# Nanobody edits against ribosomal protein eL31

Target, large ribosomal subunit protein eL31 from Tetrahymena thermophila: MVKQEEKSIDTTVNLHKQCHKISFKKKAPRAIREIVAIAKKTMGTDDVRIDTELNKFIWSNGIRNIPRRVRVRLCKRKNEEEGAQSQFYTLVQHLQVDSYHGLLTEKTKAE

Starting nanobody (VHH): EVQLVESGGGVVQPGGSLRLSCVASRIFGIINNMAWYRQTPGNQRDWLATIYIFGRTNYADSVKGRFTVSRDNAKNTVYLQMNSLRPEDTALYYCRDLVSGYWGQGTLVTVSS

The site on the target comprised a strand (D47 to I50), helical residues (I32, R33, V36, N55, K56, W59, S60) and a loop (E81 to Q85). All structures and changes in binding here were computed, not measured. Each mutant was compared with the parent sequence, meaning the best design up to that point. Edits always refer to the binder, and numbering runs sequentially along each chain, without an antibody scheme.

## 1. N33I

N33, in the binder's CDR1, hydrogen-bonded to target D47 and the backbone of V48. The short version for N33I: likely much worse binding. The mutant had no reliable pose. Isoleucine's side chain cannot form hydrogen bonds, so it probably left those polar groups without a partner.

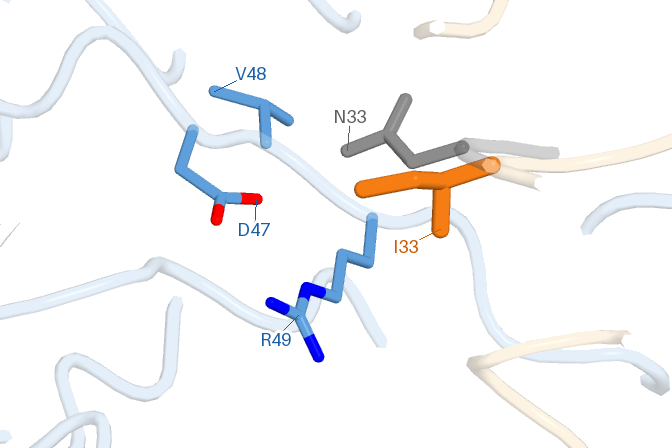
N33I beside target D47, V48 and R49, with the old side chain gray, the new one orange and target residues blue. Only one of the repeated predictions is pictured each time, with dashes for its possible hydrogen bonds; the text follows the consensus of the predictions, so the two can differ.

## 2. G29L

G29, also in CDR1, only grazed target N55 and W59. According to the prediction, G29L made the binder worse at holding the target. Both the leucine and binder I30 now packed against W59, so the contacts do not explain the loss. The loop may need glycine's backbone freedom.

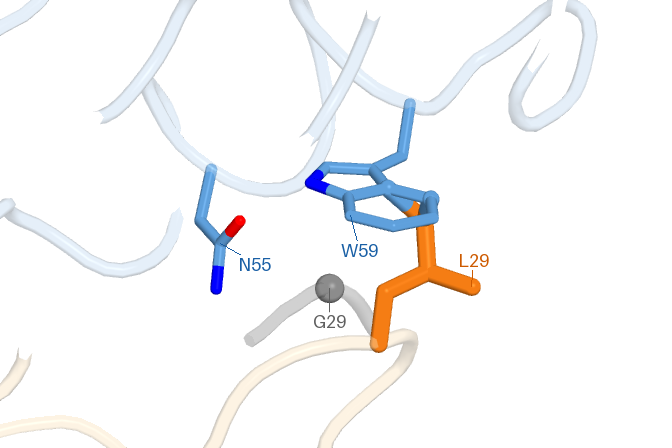
G29L with target N55 and W59.

## 3. I53V

I53, in CDR2, lay in light contact with target I32, V36 and I50. The I53V mutant was predicted to bind less tightly than the parent sequence. Valine grazed only V36, and probably fell short of the rest of this hydrophobic patch. Elsewhere, binder I30 gained packing with target W59 and binder N58 hydrogen-bonded to target Q85, which binder W47 no longer packed against.

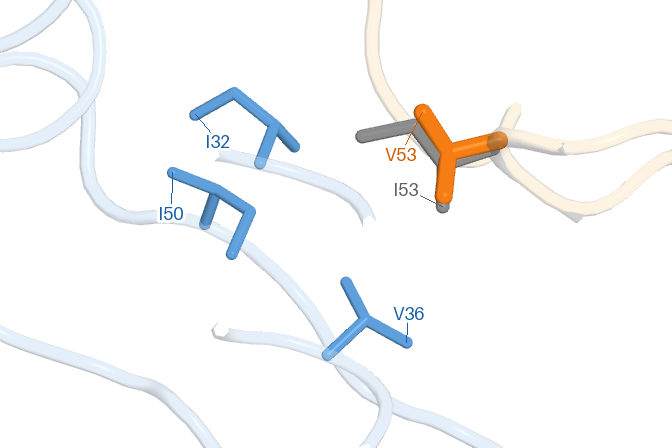
I53V with target I32, V36 and I50.

## 4. R56W

R56, in CDR2, hydrogen-bonded to the backbone of target D46 while sitting near the like charge of K40. Our model estimated that R56W sharply diminished binding. No dependable pose emerged. Removing the charge repulsion apparently could not make up for placing a rigid, bulky ring where a flexible hydrogen-bond donor had been.

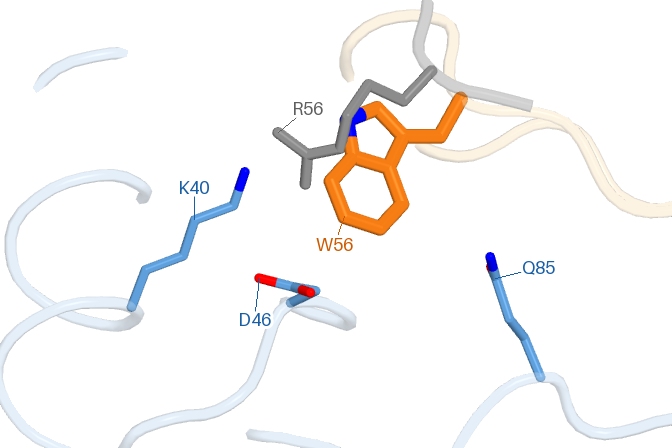
R56W with target K40, D46 and Q85.

## 5. I30V

I30, in CDR1, packed against target I32 and made a backbone hydrogen bond to N55. For I30V, the forecast was weaker binding. Valine kept the hydrogen bond but lost the packing, suggesting that isoleucine's extra carbon was needed to reach I32.

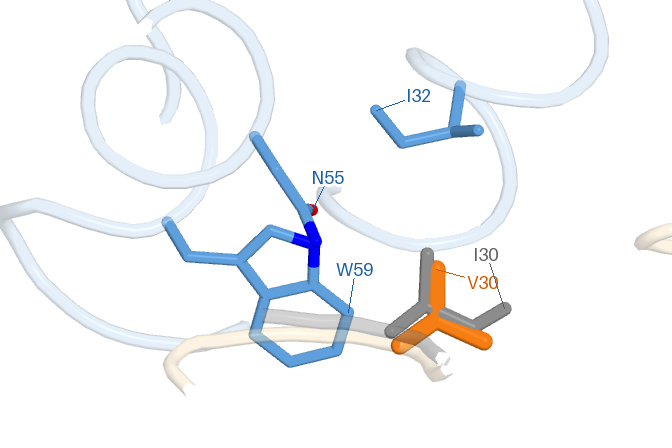
I30V with target I32, N55 and W59.

## 6. I30D

This edit put an acid in place of the same isoleucine, the partner of target I32 and N55. The prediction had I30D holding the target less well. Aspartate lay against target W59 and made neither original contact, while binder N32 lost its packing with target I50. A charged group probably suited this hydrophobic spot poorly.

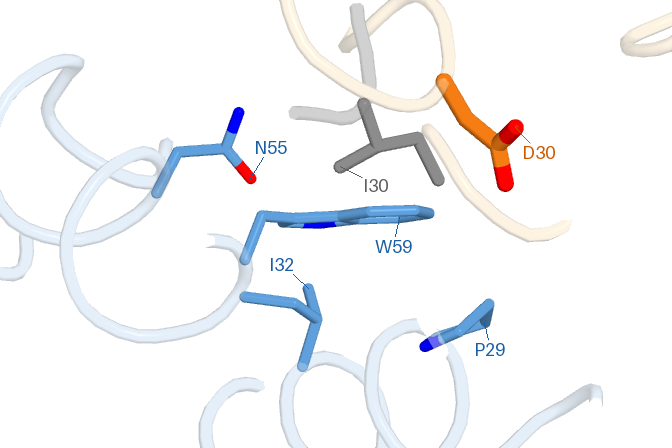
I30D with target P29, I32, N55 and W59.

## 7. I30G

Here the side chain that packed against target I32 was removed altogether. The I30G mutant was expected to bind far less tightly than the parent sequence. It could not be placed with confidence. Glycine probably both left a gap and loosened the loop that bonded to target N55.

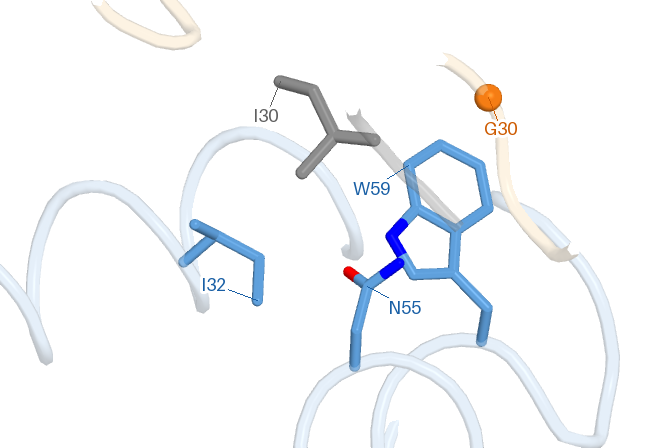
I30G with target I32, N55 and W59.

## 8. N58K

N58, in CDR2, rested against target Q85. By the model's estimate, N58K reduced binding. Lysine only brushed target D46 and S86, forming no salt bridge, and binder I30 switched from target I32 to W59. The longer chain seems to have given up a snug contact without finding a replacement.

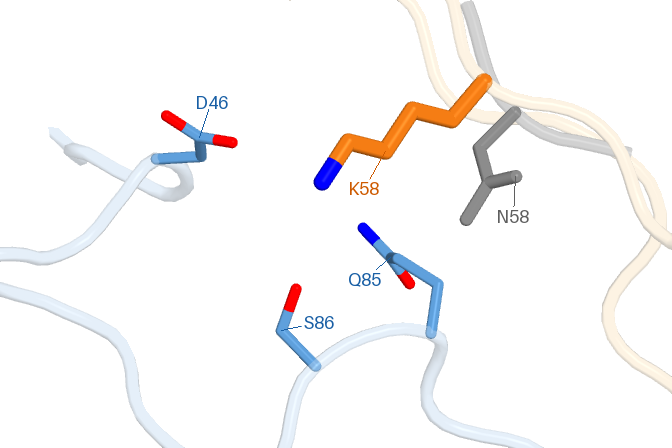
N58K with target D46, Q85 and S86.

## 9. N33Y

This edit brought an aromatic ring to the position that hydrogen-bonded to target D47 and V48. In short, N33Y likely meant much worse binding. The pose was uncertain. Tyrosine can hydrogen-bond, but its hydroxyl probably sits too far out to stand in for asparagine's amide.

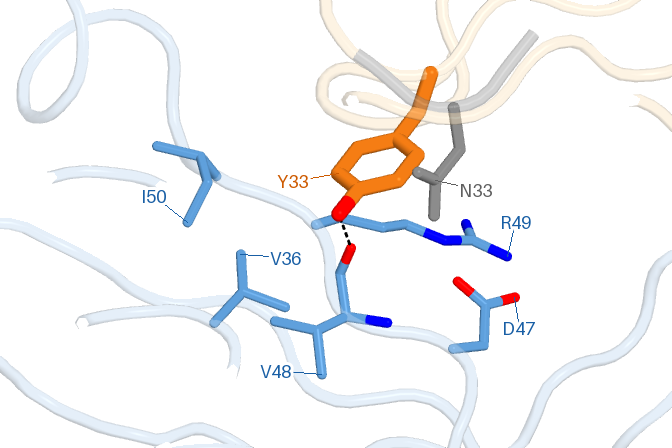
N33Y with target V36, D47, V48, R49 and I50.

## 10. V99D

V99, in CDR3, packed against target R49. According to the prediction, V99D left the binder far worse at holding the target. No trustworthy pose was found. An acid beside arginine looks attractive, but valine may have been using the nonpolar part of that side chain, and nearby target D51 could repel an aspartate.

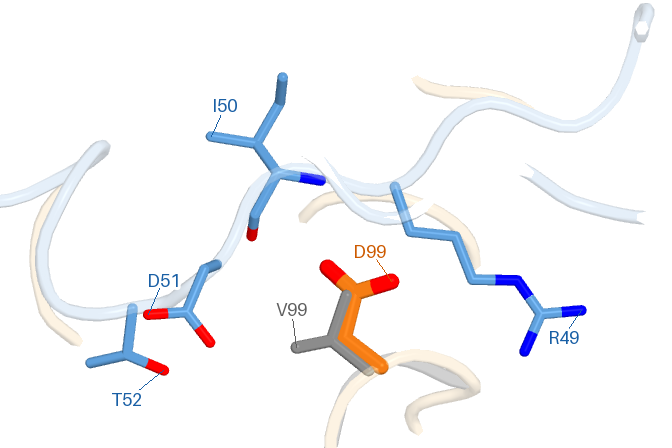
V99D laid onto the earlier design's pose, with target R49, I50, D51 and T52.

## 11. I30T

Threonine replaced the isoleucine that contacted target I32 and N55, keeping its branched shape near the backbone. The I30T mutant bound less tightly than the parent sequence in the prediction. Its placement was doubtful. Like the other replacements here, threonine probably offered too little hydrophobic reach toward I32.

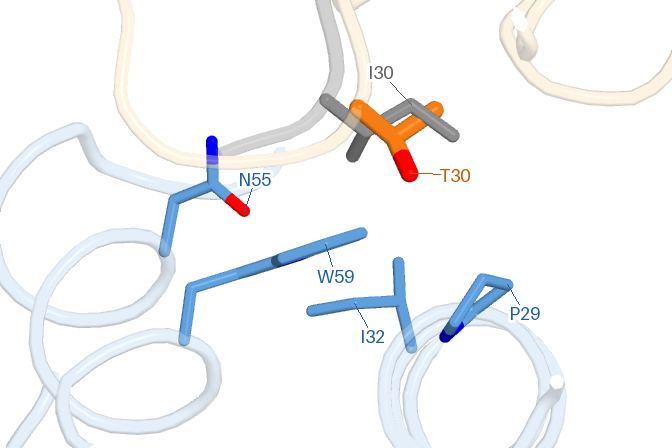
I30T with target P29, I32, N55 and W59.

## 12. I53S

This edit put a small polar residue where I53 had skimmed target I32, V36 and I50. Our model estimated that I53S greatly weakened binding. It gave no reliable pose. Together with the milder loss for valine, this suggested that hydrophobic bulk mattered here even though the contacts looked light.

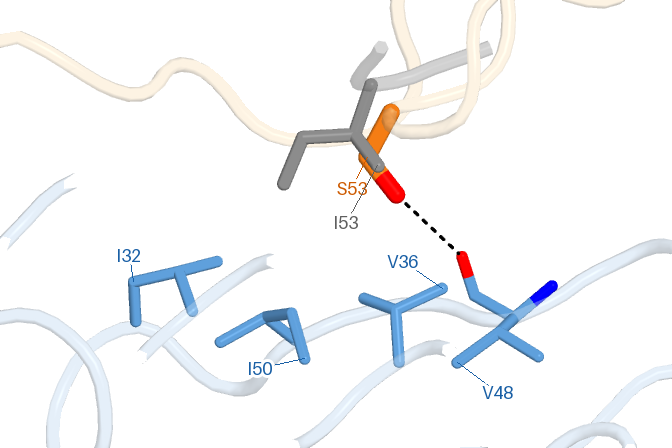
I53S with target I32, V36, V48 and I50.

## 13. G101K

G101, in CDR3, had no consistent contact with the target. The short version for G101K: likely better binding, and the mutant became the parent sequence. Lysine formed a salt bridge with target E81, which apparently outweighed its closeness to the positive R49.

Binder W47 also moved its packing from target Q85 to E82. Binder D46 came near the like charge of that same E82, while binder R56 no longer sat close to target K40.

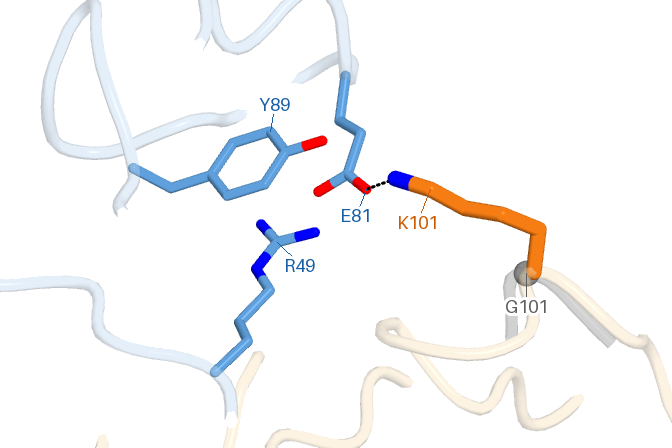
G101K with target R49, E81 and Y89.

## 14. N33R

In the new parent sequence, arginine replaced the asparagine that bonded to target D47 and V48. N33R was predicted to make the binder much worse at holding the target. No convincing pose resulted, although arginine could in principle pair with D47. With hydrophobic, aromatic and basic replacements all faring badly, the position seemed to need asparagine's short reach and hydrogen-bond geometry.

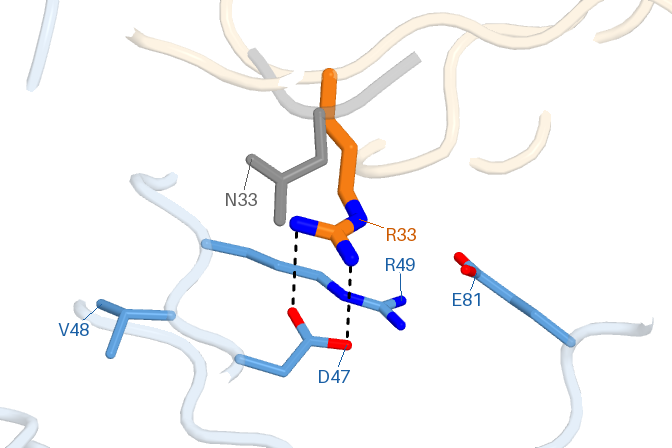
N33R with target D47, V48, R49 and E81.

## 15. G29Q

This edit added a polar side chain to the glycine that had lain lightly against target N55 and W59. The computed binding of the G29Q mutant was weaker than that of the parent sequence. Glutamine merely grazed N55, and binder I30 lost its backbone hydrogen bond to that residue. As with leucine, a side chain here may have disturbed the loop's shape.

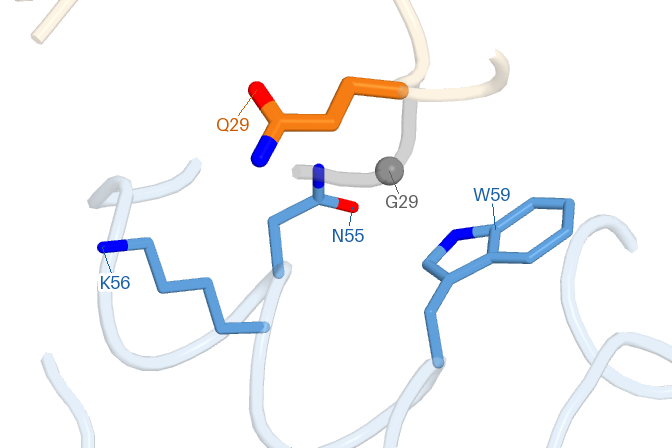
G29Q with target N55, K56 and W59.

## 16. F54L

F54, in CDR2, packed against target I32, R33 and V36. Our model estimated that F54L boosted binding, so it was carried forward alongside G101K. Leucine kept R33 and V36, while binder I53 now packed against target I32 and I50. The smaller side chain probably let its neighbor settle into the hydrophobic patch, a gain that came despite binder R56 again approaching target K40.

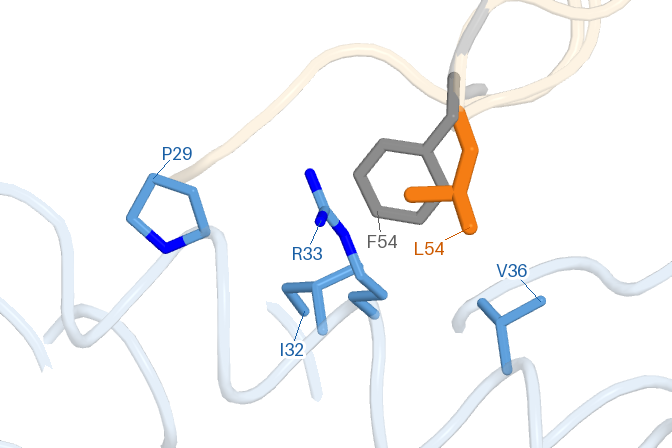
F54L with target P29, I32, R33 and V36.

## 17. L98W

L98, in CDR3, packed against target R49 and held it through a backbone hydrogen bond. For L98W, the forecast was stronger binding, and this edit joined the parent sequence. Tryptophan preserved both contacts, added packing with target E81 and A84, and hydrogen-bonded to E81. The salt bridge from binder R96 to E81, seen in the starting design, showed up again. The broad ring probably helped by spanning the target's strand and loop.

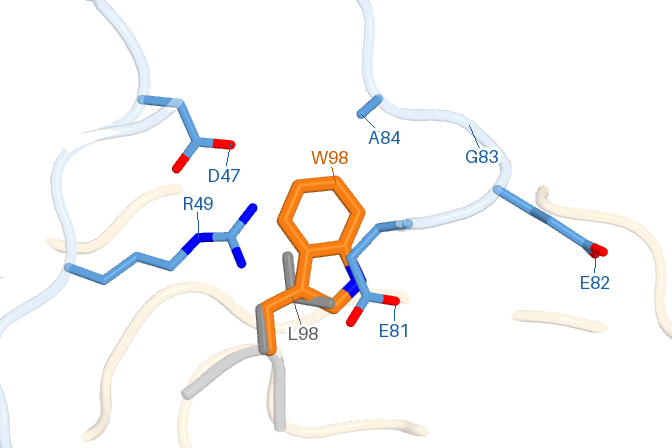
L98W with target D47, R49, E81, E82, G83 and A84.

## 18. L54V

L54 packed against target R33 and V36. According to the prediction, L54V weakened the binder's hold on the target, and leucine stayed. Valine touched the same residues, and binder F28 gained a backbone hydrogen bond to target N55, so the contacts offer no clear explanation. Valine may simply have filled the space less well.

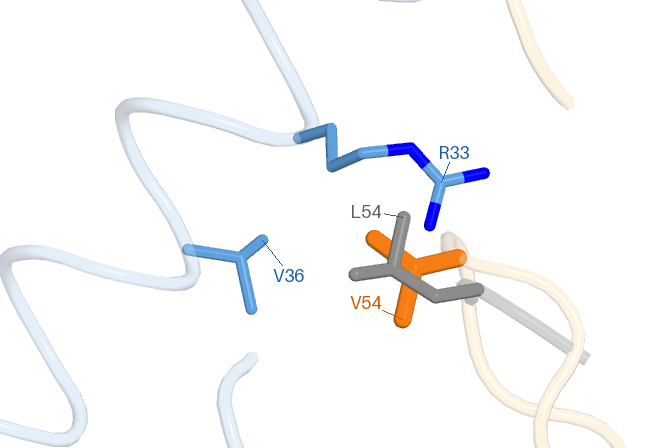
L54V with target R33 and V36.

## The resulting design

The best design carried F54L + L98W + G101K. It was predicted to bind far better than the starting nanobody, with a confidently modelled interface.

Final sequence: EVQLVESGGGVVQPGGSLRLSCVASRIFGIINNMAWYRQTPGNQRDWLATIYILGRTNYADSVKGRFTVSRDNAKNTVYLQMNSLRPEDTALYYCRDWVSKYWGQGTLVTVSS

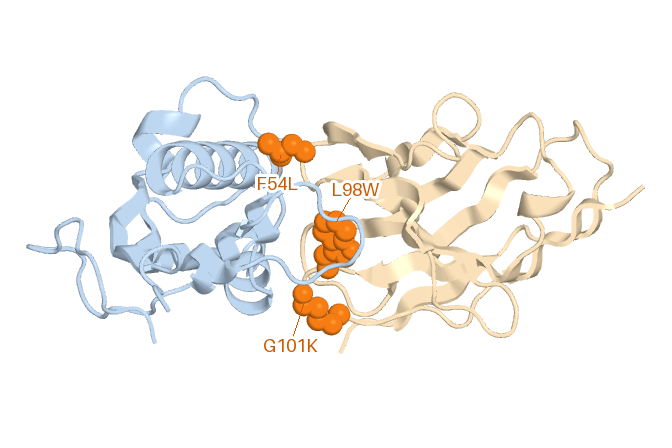
The whole final complex, with the target pale blue, the binder pale orange and side chains that differ from the start as orange spheres.

## What the target wants from a binder

Along the target strand, the predictions favored a short amide at binder position 33, bonding to D47 and the backbone of V48. Binder N32 and Y52 also contacted this strand, though neither was varied. Beside target R49, valine at binder position 99 was strongly preferred to aspartate.

At the hydrophobic patch of target I32, V36 and I50, the predictions favored nonpolar side chains of the right size: isoleucine at binder positions 30 and 53, and leucine at 54, ahead of both phenylalanine and valine. Around target E81, they favored tryptophan at binder position 98 and lysine at 101, which joined R96 in gripping the loop.

The changes to avoid, by these predictions, were smaller or more polar residues at binder positions 30 and 53, larger ones at 29 and 33, tryptophan in place of R56, and lysine in place of N58. A nearby opposite charge was not enough to justify an edit. The added charge that helped replaced a glycine with no steady contact, whereas those that displaced an existing contact lowered predicted binding.